# Reshaping a minibinder against a winged helix DNA-binding protein

A phenylalanine on a helix marks this site on a bacterial winged helix DNA-binding protein. Around it lie charged side chains, a loop carrying serine and threonine, and another carrying two prolines. The binder has 67 residues and meets the site with two helices.

Target sequence: MAATAREFKTQTDAAVEFLEFFYPIHYKLGMTLEDALRSGTLTRKQVAILWLIRSEGKGKSMRRKDIEQRIATWFEVSSSAITKALRAMARPPLGFVQVVEDPRSGREKLVRLTAKGERFLSTMVAEGENFIRTILDHLTAEEARTGSHFLSRVTEVLDQLRVDRDALNNKR

Starting binder: SSLSSLLFLAYLDFLQIMLEEKEEIEDDAEKNGKSEEETEKEIEELGKVMDEFDDAFFEAYDKIKKQ

Co-folded model of the target and the binder:
Amino acid sequence: MAATAREFKTQTDAAVEFLEFFYPIHYKLGMTLEDALRSGTLTRKQVAILWLIRSEGKGKSMRRKDIEQRIATWFEVSSSAITKALRAMARPPLGFVQVVEDPRSGREKLVRLTAKGERFLSTMVAEGENFIRTILDHLTAEEARTGSHFLSRVTEVLDQLRVDRDALNNKR
Amino acid sequence: SSLSSLLFLAYLDFLQIMLEEKEEIEDDAEKNGKSEEETEKEIEELGKVMDEFDDAFFEAYDKIKKQ
């Protein structure tokens, strides 16, 4: 049996070590992944908007209001900053999105990925996966499986904490 | 692969050059009093260059990813 796994005596011990991992991982993995994706060409807001439409949109479209609501949980951002990001992405040389009016609502805007935007995102995702794979090639299958499961569980817990907070606020 | 990653780097470099060119077009229009119509035409031509590059790039990139 490999003796590389660390055993924790308490939840407090694990919390301390988890926190110690976050900052090095953020800079070593997160910043390096950004470099591999070359997102410096686009702003972080622009990339986040493209990811949201791809992951949460319907028919490669998403209401502008929904984008604003979701982005606000990630960054402190004004409506005008989102407008600026969308305008830049809708025009040459980017041309990744199209801002259209909802045909059933003259006040609602839809943001839709163009074919160009879809191709760019698919390529960016593929290159990000290539980078992650270089790391996974240095791990055992069990380490990759266990790590993936851990991240999935943390995501579920974070989502549940948000739901619980929203339920308490609504009971007033 | 290394080759696909190198191609994407080249794509991003070209896109960055195009973004800088757009900025120079807009700055020149402000400094020299170009009409909005003239400025839009220049940006449209820049977009055509980028569209041609985009099509050629993804044709090459897709071939390499299929290898």

All structures and outcomes here are computed, and none comes from an experiment. Each variant is made from, and compared with, the reference, meaning the best design so far. Residues belong to the binder unless assigned to the target.

## Leucine 12 to isoleucine, leucine 15 to serine, tyrosine 61 to leucine

Problem: On the first helix, Leu12 touches target Arg38 and Phe120, and Leu15 touches target Thr41, Pro93 and Leu94. On the second, Tyr61 meets target Thr123 and Glu127, hydrogen-bonding to the latter. After these replacements, how well does the binder bind?

Solution: Far less well, by prediction. No reliable bound arrangement emerges. Lost hydrophobic packing may contribute, but no single replacement can be blamed.

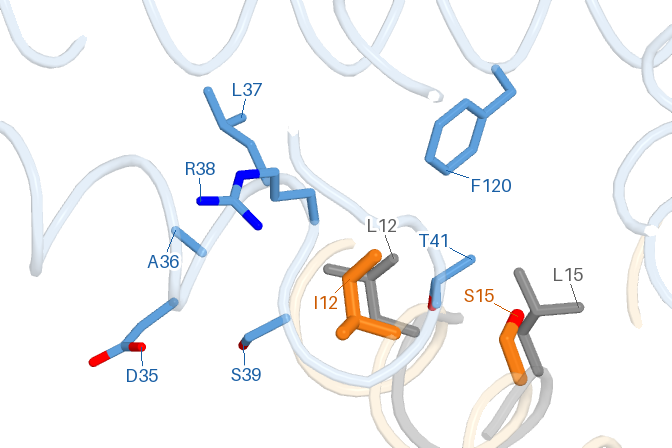
Leucine 12 to isoleucine and leucine 15 to serine near target Arg38, Thr41 and Phe120, with old side chains gray, new ones orange and target residues blue. Only one of the repeated predictions is pictured each time, with dashes for its possible hydrogen bonds; some don't hold up in repeat predictions, and the text doesn't count them.

## Serine 5 to histidine

Problem: Ser5, early in the first helix, hydrogen-bonds to target Glu127. How does histidine affect the bound state?

Solution: The modelled bound state is about as stable, so serine stays. His5 bonds to the same glutamate through both side chain and backbone, suggesting that either polar residue serves.

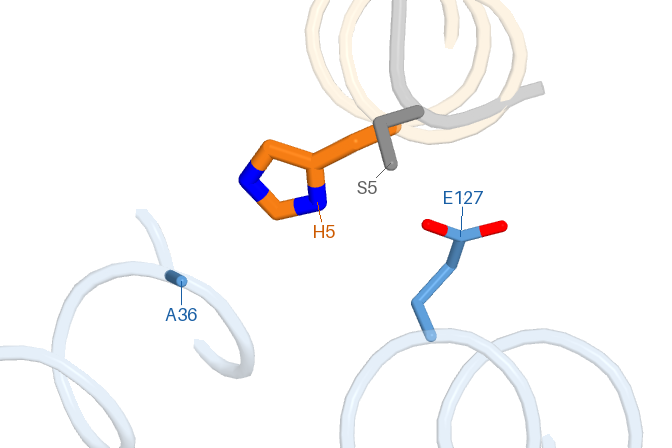
Serine 5 to histidine, with target Ala36 and Glu127.

## Glutamine 16 to lysine

Problem: Gln16, on the first helix, just grazes target Thr41. Judge the lysine variant: does binding drop?

Solution: No, predicted binding climbs, and this variant becomes the reference. Lys16 only brushes target Ser39, Gly40 and Thr41. Leu12 gains contact with target Ser39, while Tyr61 loses its packing against target Glu127. A better seat against the loop is possible, but these contacts do not clearly explain the gain.

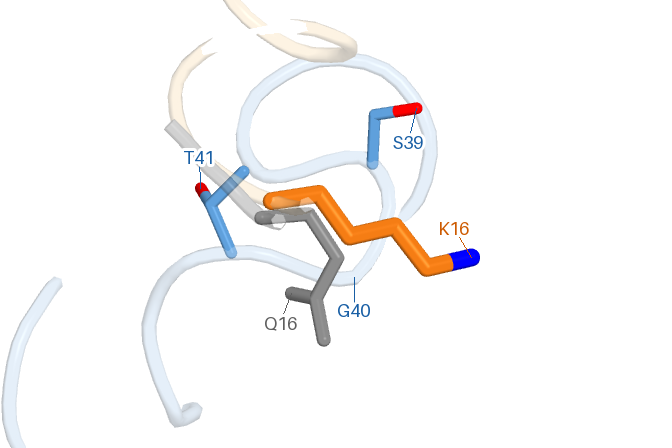
Glutamine 16 to lysine, with target Ser39, Gly40 and Thr41.

## Leucine 12 to serine, lysine 16 to histidine, glycine 47 to valine

Problem: Leu12 rests against target Ser39, Thr41 and Phe120. Lys16 skims the same loop, and Gly47, on the second helix, skims target Pro92. Is this combination harmful or helpful?

Solution: Very harmful, the prediction suggests. The binder cannot be placed with confidence. Serine may remove needed hydrophobic surface, or valine may crowd its surroundings.

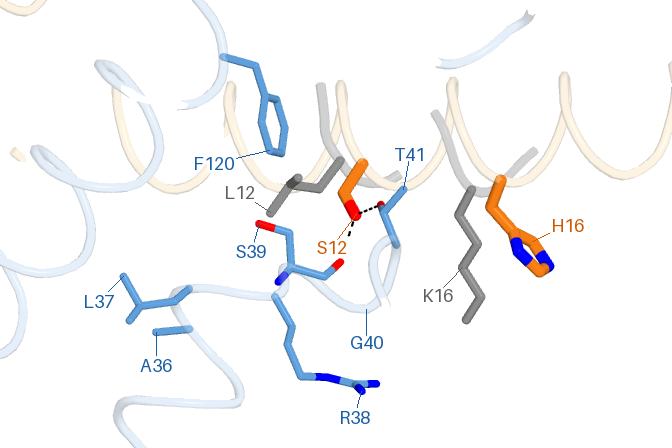
Leucine 12 to serine and lysine 16 to histidine, with target Ser39, Thr41 and Phe120.

## Leucine 12 to phenylalanine

Problem: Leu12 spans target Ser39, Thr41 and Phe120. Does an aromatic replacement hurt binding?

Solution: Yes, it hurts predicted binding. Phe12 keeps those partners and adds target Leu37 and Arg38, but Leu19 loses target Thr41. The ring may be too bulky for its neighbours to settle, so touching more need not mean fitting better.

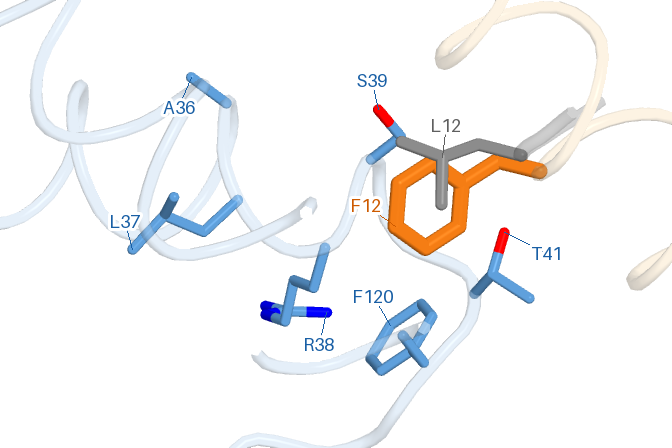
Leucine 12 to phenylalanine, with target Leu37, Arg38 and Phe120.

## Leucine 12 to glutamate

Problem: Leu12 offers target Ser39, Thr41 and Phe120 a nonpolar surface. With a charge there, how well does the binder bind?

Solution: Less well, by prediction. Glu12 makes only glancing contact with target Leu37 through Thr41 and leaves target Phe120, while Ser4 loses its hydrogen bond to target Glu127. Burying a carboxylate here is probably costly.

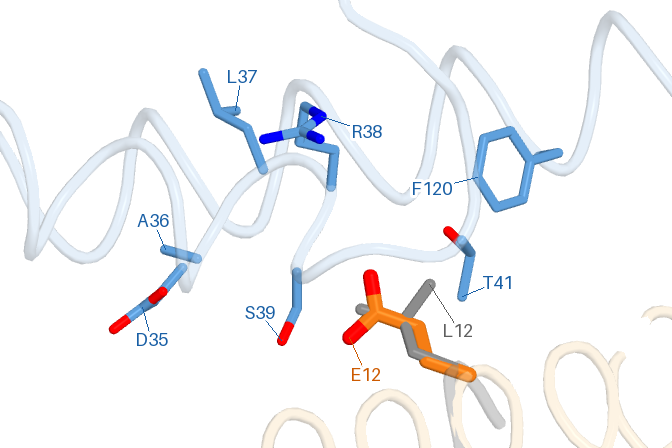
Leucine 12 to glutamate, with target Arg38, Ser39 and Phe120.

## Lysine 22 to leucine, methionine 50 to phenylalanine, tyrosine 61 to phenylalanine

Problem: Lys22 and Met50 touch target Pro93 from different helices, with Lys22 near the like charge of target Arg91. Tyr61 touches target Thr123 and bonds to target Glu127. What happens to the bound state?

Solution: It is predicted to be greatly destabilised. Leu22 retains target Pro93, and Phe50 adds target Leu94, Phe96 and Lys116, but Leu19 leaves the proline. Phe61 lacks the hydroxyl for its bond. Crowding or that missing bond may outweigh a new salt bridge from Glu26 to target Arg91.

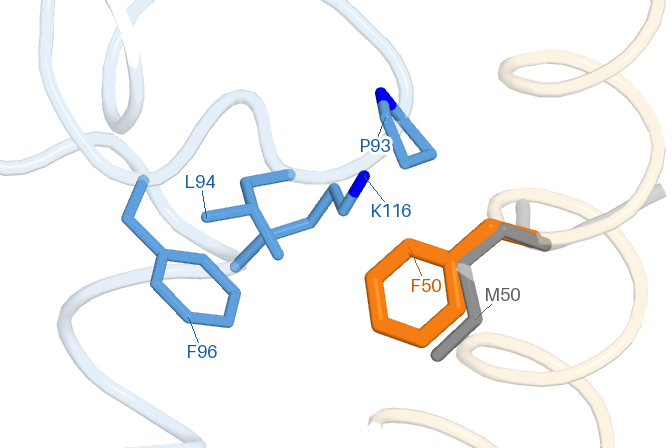
Methionine 50 to phenylalanine, with target Pro93, Leu94, Phe96 and Lys116.

## Tyrosine 61 to histidine

Problem: Tyr61 lays its ring on target Thr123 and offers its hydroxyl to target Glu127. Judge the histidine variant: does binding drop?

Solution: Yes, computed binding drops. His61 preserves both interactions, so the contacts leave this unexplained. Perhaps the smaller, more polar ring makes them less effectively.

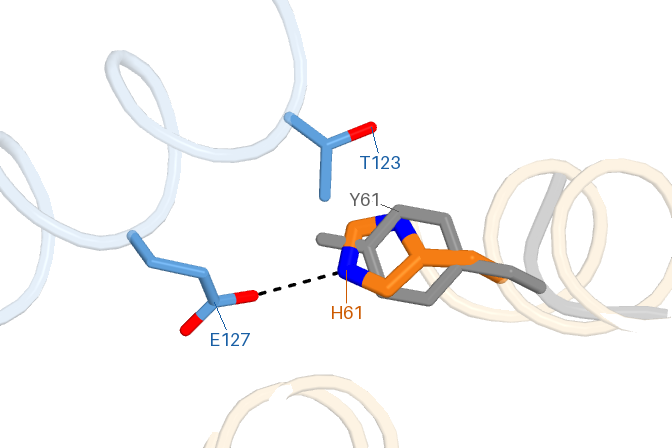
Tyrosine 61 to histidine, with target Thr123 and Glu127.

## Leucine 15 to isoleucine, methionine 18 to phenylalanine, phenylalanine 58 to tyrosine

Problem: Leu15 meets target Thr41, Pro93 and Leu94, and Met18, a turn along, shares that proline. Phe58, on the second helix, covers target Arg119 and Thr123. Are these replacements harmful or helpful?

Solution: Harmful, according to the prediction. Phe18 and Tyr58 keep their partners, but Ile15 trades target Pro93 and Leu94 for target Phe120. Asp54 and Asp55 lose their salt bridges to target Arg119. Either shift could matter.

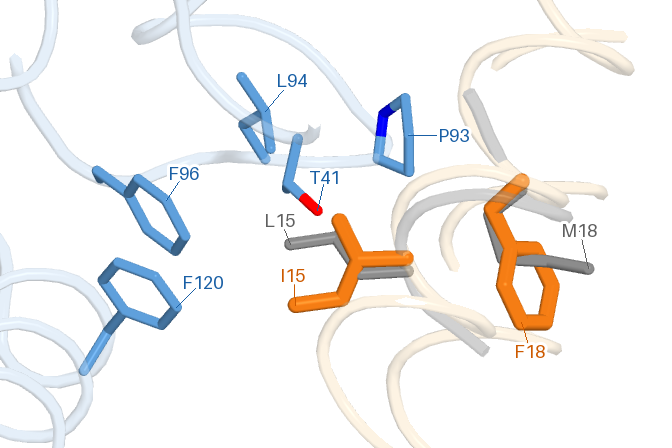
Leucine 15 to isoleucine and methionine 18 to phenylalanine, with target Pro93, Leu94 and Phe120.

## Tyrosine 61 to asparagine

Problem: Tyr61 reaches both target Thr123 and Glu127. Does a short amide hurt binding?

Solution: Yes, it is expected to hurt. Asn61 hardly reaches the threonine and loses the bond to the glutamate. As with histidine, polarity seems no substitute for tyrosine's size and reach.

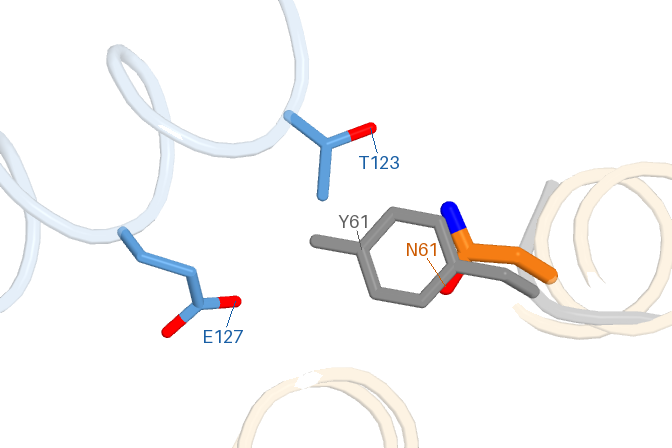
Tyrosine 61 to asparagine, with target Thr123 and Glu127.

## Leucine 9 to glutamine, phenylalanine 58 to tyrosine, lysine 66 to alanine

Problem: In the reference, Leu9 on the first helix and Lys66 at the end of the second have no lasting target contact. Phe58 lies against target Arg119 and Thr123. After these replacements, how well does the binder bind?

Solution: Better, by prediction, and all three join Lys16 in the reference. Gln9 hydrogen-bonds to target Ser39, and Tyr58 to the backbone of target Phe120, while Ala66 stays clear. Phe8 and Leu12 gain target Leu37, although Asp54 and Asp55 lose their bridges to target Arg119. The new hydrogen bonds plausibly help, but neither is tested alone, and Tyr58 also appears in an earlier, poorer variant.

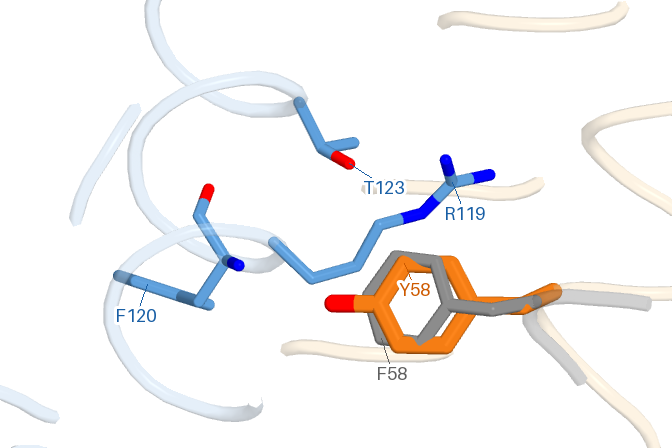
Phenylalanine 58 to tyrosine, with target Arg119, Phe120 and Thr123.

## Methionine 50 to leucine

Problem: Met50 leans on target Pro93. How would you characterise leucine's impact on the bound state?

Solution: The modelled bound state is destabilised. Leu50 still touches the proline, but Leu15 loses it, and Leu12 loses target Arg38. Flexible, unbranched methionine may fit where branched or aromatic side chains disturb the packing.

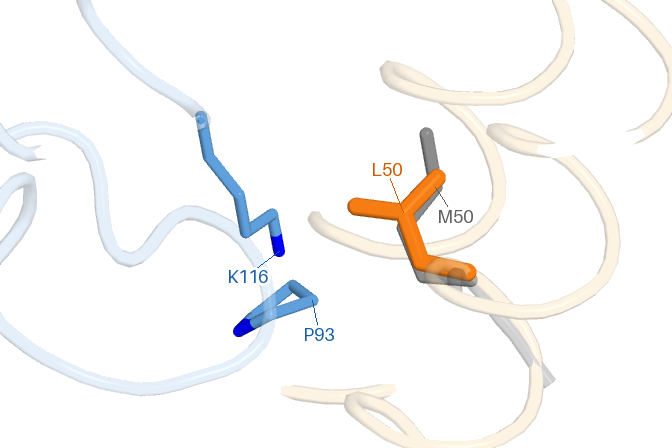
Methionine 50 to leucine, with target Pro93 and Lys116.

## Leucine 15 to methionine, phenylalanine 57 to alanine, tyrosine 58 to serine

Problem: Leu15 contacts target Thr41, Pro93 and Leu94. Phe57 touches target Thr123, and neighbouring Tyr58 engages target Arg119 and Phe120. Judge this variant: does binding drop?

Solution: Yes, predicted binding drops sharply. Met15 exchanges target Pro93 for target Phe96, and Ala57 loses contact. Ser58 bonds to target Arg119 instead of the target backbone. Removing two adjacent rings is a plausible cause, though Met15 may contribute.

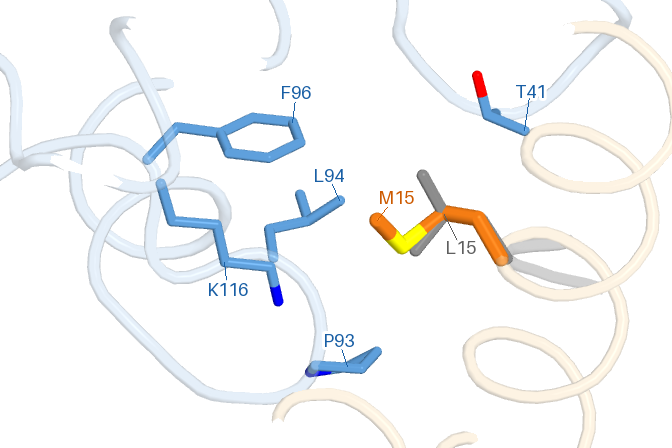
Leucine 15 to methionine, with target Thr41, Pro93, Leu94 and Phe96.

## Leucine 3 to glutamate, leucine 19 to valine, phenylalanine 53 to valine

Problem: Leu19, on the first helix, touches target Thr41, Pro93 and Leu94. Leu3 and Phe53, one on each helix, have no consistent target partner. Is this combination harmful or helpful?

Solution: Neither, the prediction suggests, so the reference stands. Val19 keeps the proline and leucine, while Glu3 and Val53 remain off the interface. A new bridge from Glu26 to target Arg91 may offset lost packing.

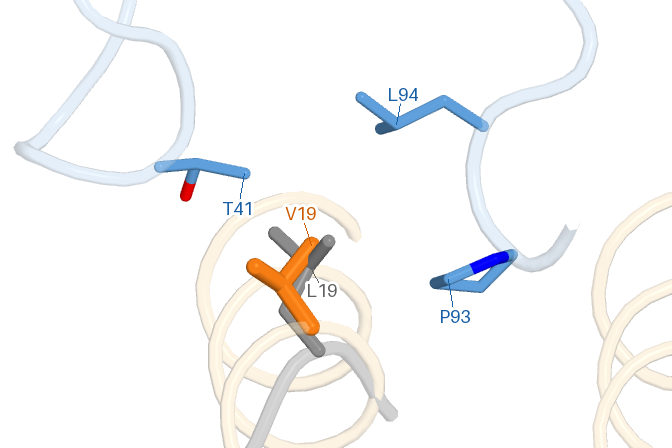
Leucine 19 to valine, with target Thr41, Pro93 and Leu94.

## Serine 5 to threonine

Problem: Ser5 now bonds to target Glu127 through both backbone and side chain. Does threonine hurt binding?

Solution: No, computed binding is essentially unchanged, and serine stays. Thr5 makes the same bonds, presumably because it keeps a hydroxyl and has room for its methyl group.

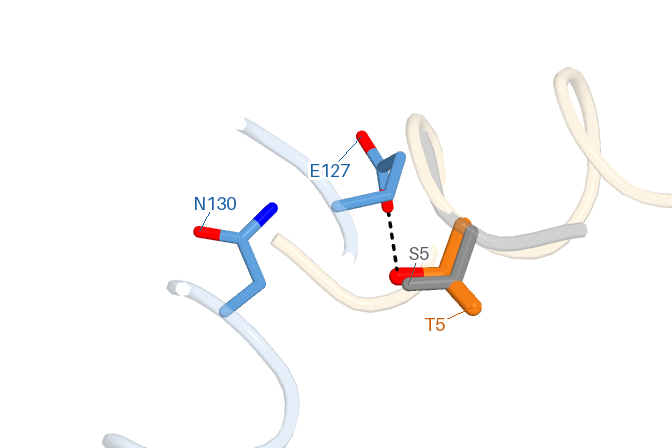
Serine 5 to threonine, with target Glu127 and Asn130.

## Serine 4 to valine

Problem: Ser4, near the start of the first helix, also hydrogen-bonds to target Glu127. With valine there, how well does the binder bind?

Solution: Less well, by prediction. Val4 merely grazes the glutamate, Ser5 loses its backbone bond to it, and Phe8 and Leu12 leave target Leu37. The serine hydroxyl probably helps position this end of the helix.

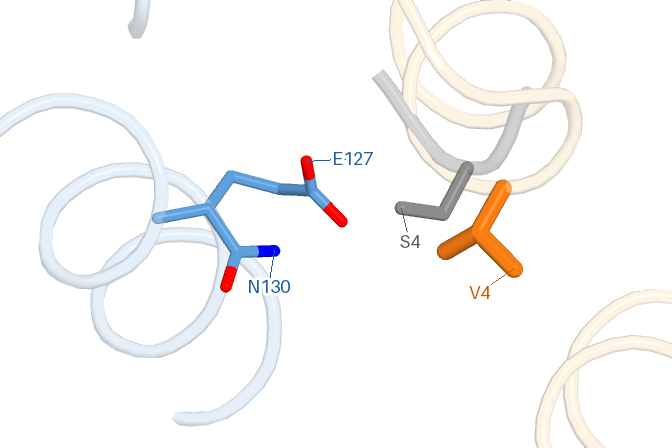
Serine 4 to valine, with target Glu127 and Asn130.

## Leucine 12 to phenylalanine, leucine 19 to glutamine, glutamate 26 to leucine

Problem: Leu12 nestles among target Leu37, Arg38, Ser39, Thr41 and Phe120. Leu19 meets target Thr41, Pro93 and Leu94, while Glu26, further along, has no stable target contact. What happens to the bound state?

Solution: It is predicted to be strongly destabilised. Phe12 trades target Arg38 and Thr41 for target Leu42, Gln19 keeps only target Pro93, and Leu26 stays clear. Phe12 is unfavourable alone in an earlier reference, and polar Gln19 may compound the damage.

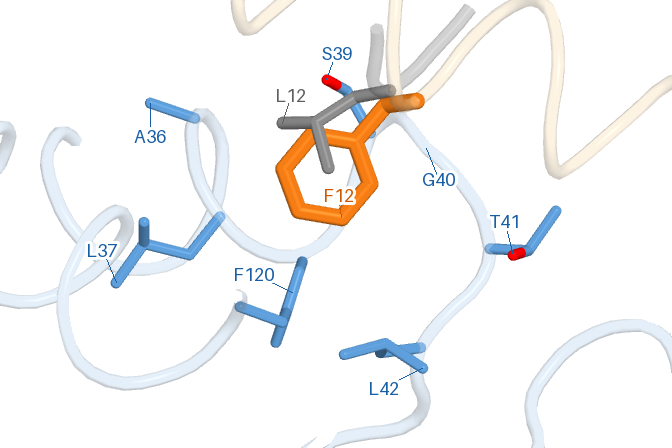
Leucine 12 to phenylalanine, with target Leu37, Leu42 and Phe120.

## Serine 4 to lysine

Problem: Ser4 hydrogen-bonds to negatively charged target Glu127. Judge the positively charged variant: does binding drop?

Solution: Yes, modelled binding drops. Lys4 scarcely meets the glutamate and forms no salt bridge, while Ser5 loses its backbone bond and Tyr61 its packing there. As with valine, losing a short, well-placed hydrogen bond is the likely cost.

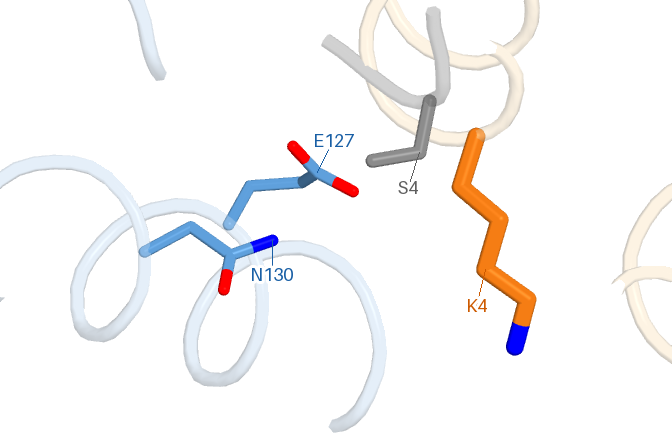
Serine 4 to lysine, with target Glu127 and Asn130.

## What this target wants from a binder

The best design carries leucine 9 to glutamine, glutamine 16 to lysine, phenylalanine 58 to tyrosine and lysine 66 to alanine. It is predicted to bind far better than the start, and its interface is modelled with confidence.

Final binder: SSLSSLLFQAYLDFLKIMLEEKEEIEDDAEKNGKSEEETEKEIEELGKVMDEFDDAFYEAYDKIKAQ

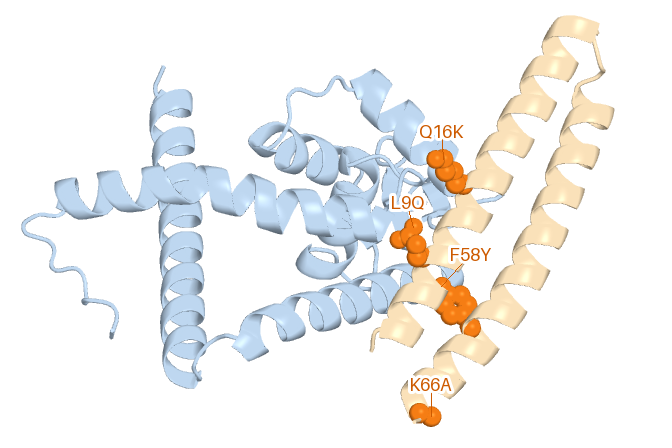
The whole final complex, with the target pale blue, the binder pale orange and side chains that differ from the start as orange spheres.

The predictions favor a hydrophobic face with closely matched shapes. Phe8, Tyr11 and Leu12 cover target Phe120, while Leu15, Met18, Leu19 and Met50 surround target Pro93. Single replacements support leucine at position 12 and methionine at 50. Evidence for Leu15 and the rings at 57 and 58 comes only from combinations.

Around that face, they favor well-placed hydrogen-bond donors. Target Glu127 is best served by serine at binder position 4 and tyrosine at 61, whereas position 5 accepts serine, threonine or histidine. Lysine is preferred to glutamine at 16, and Gln9 and Tyr58 are favored as a group with Ala66.

For predicted binding, avoid a ring or a negative charge at 12, leucine at 50, smaller polar residues at 61, and valine or lysine at 4.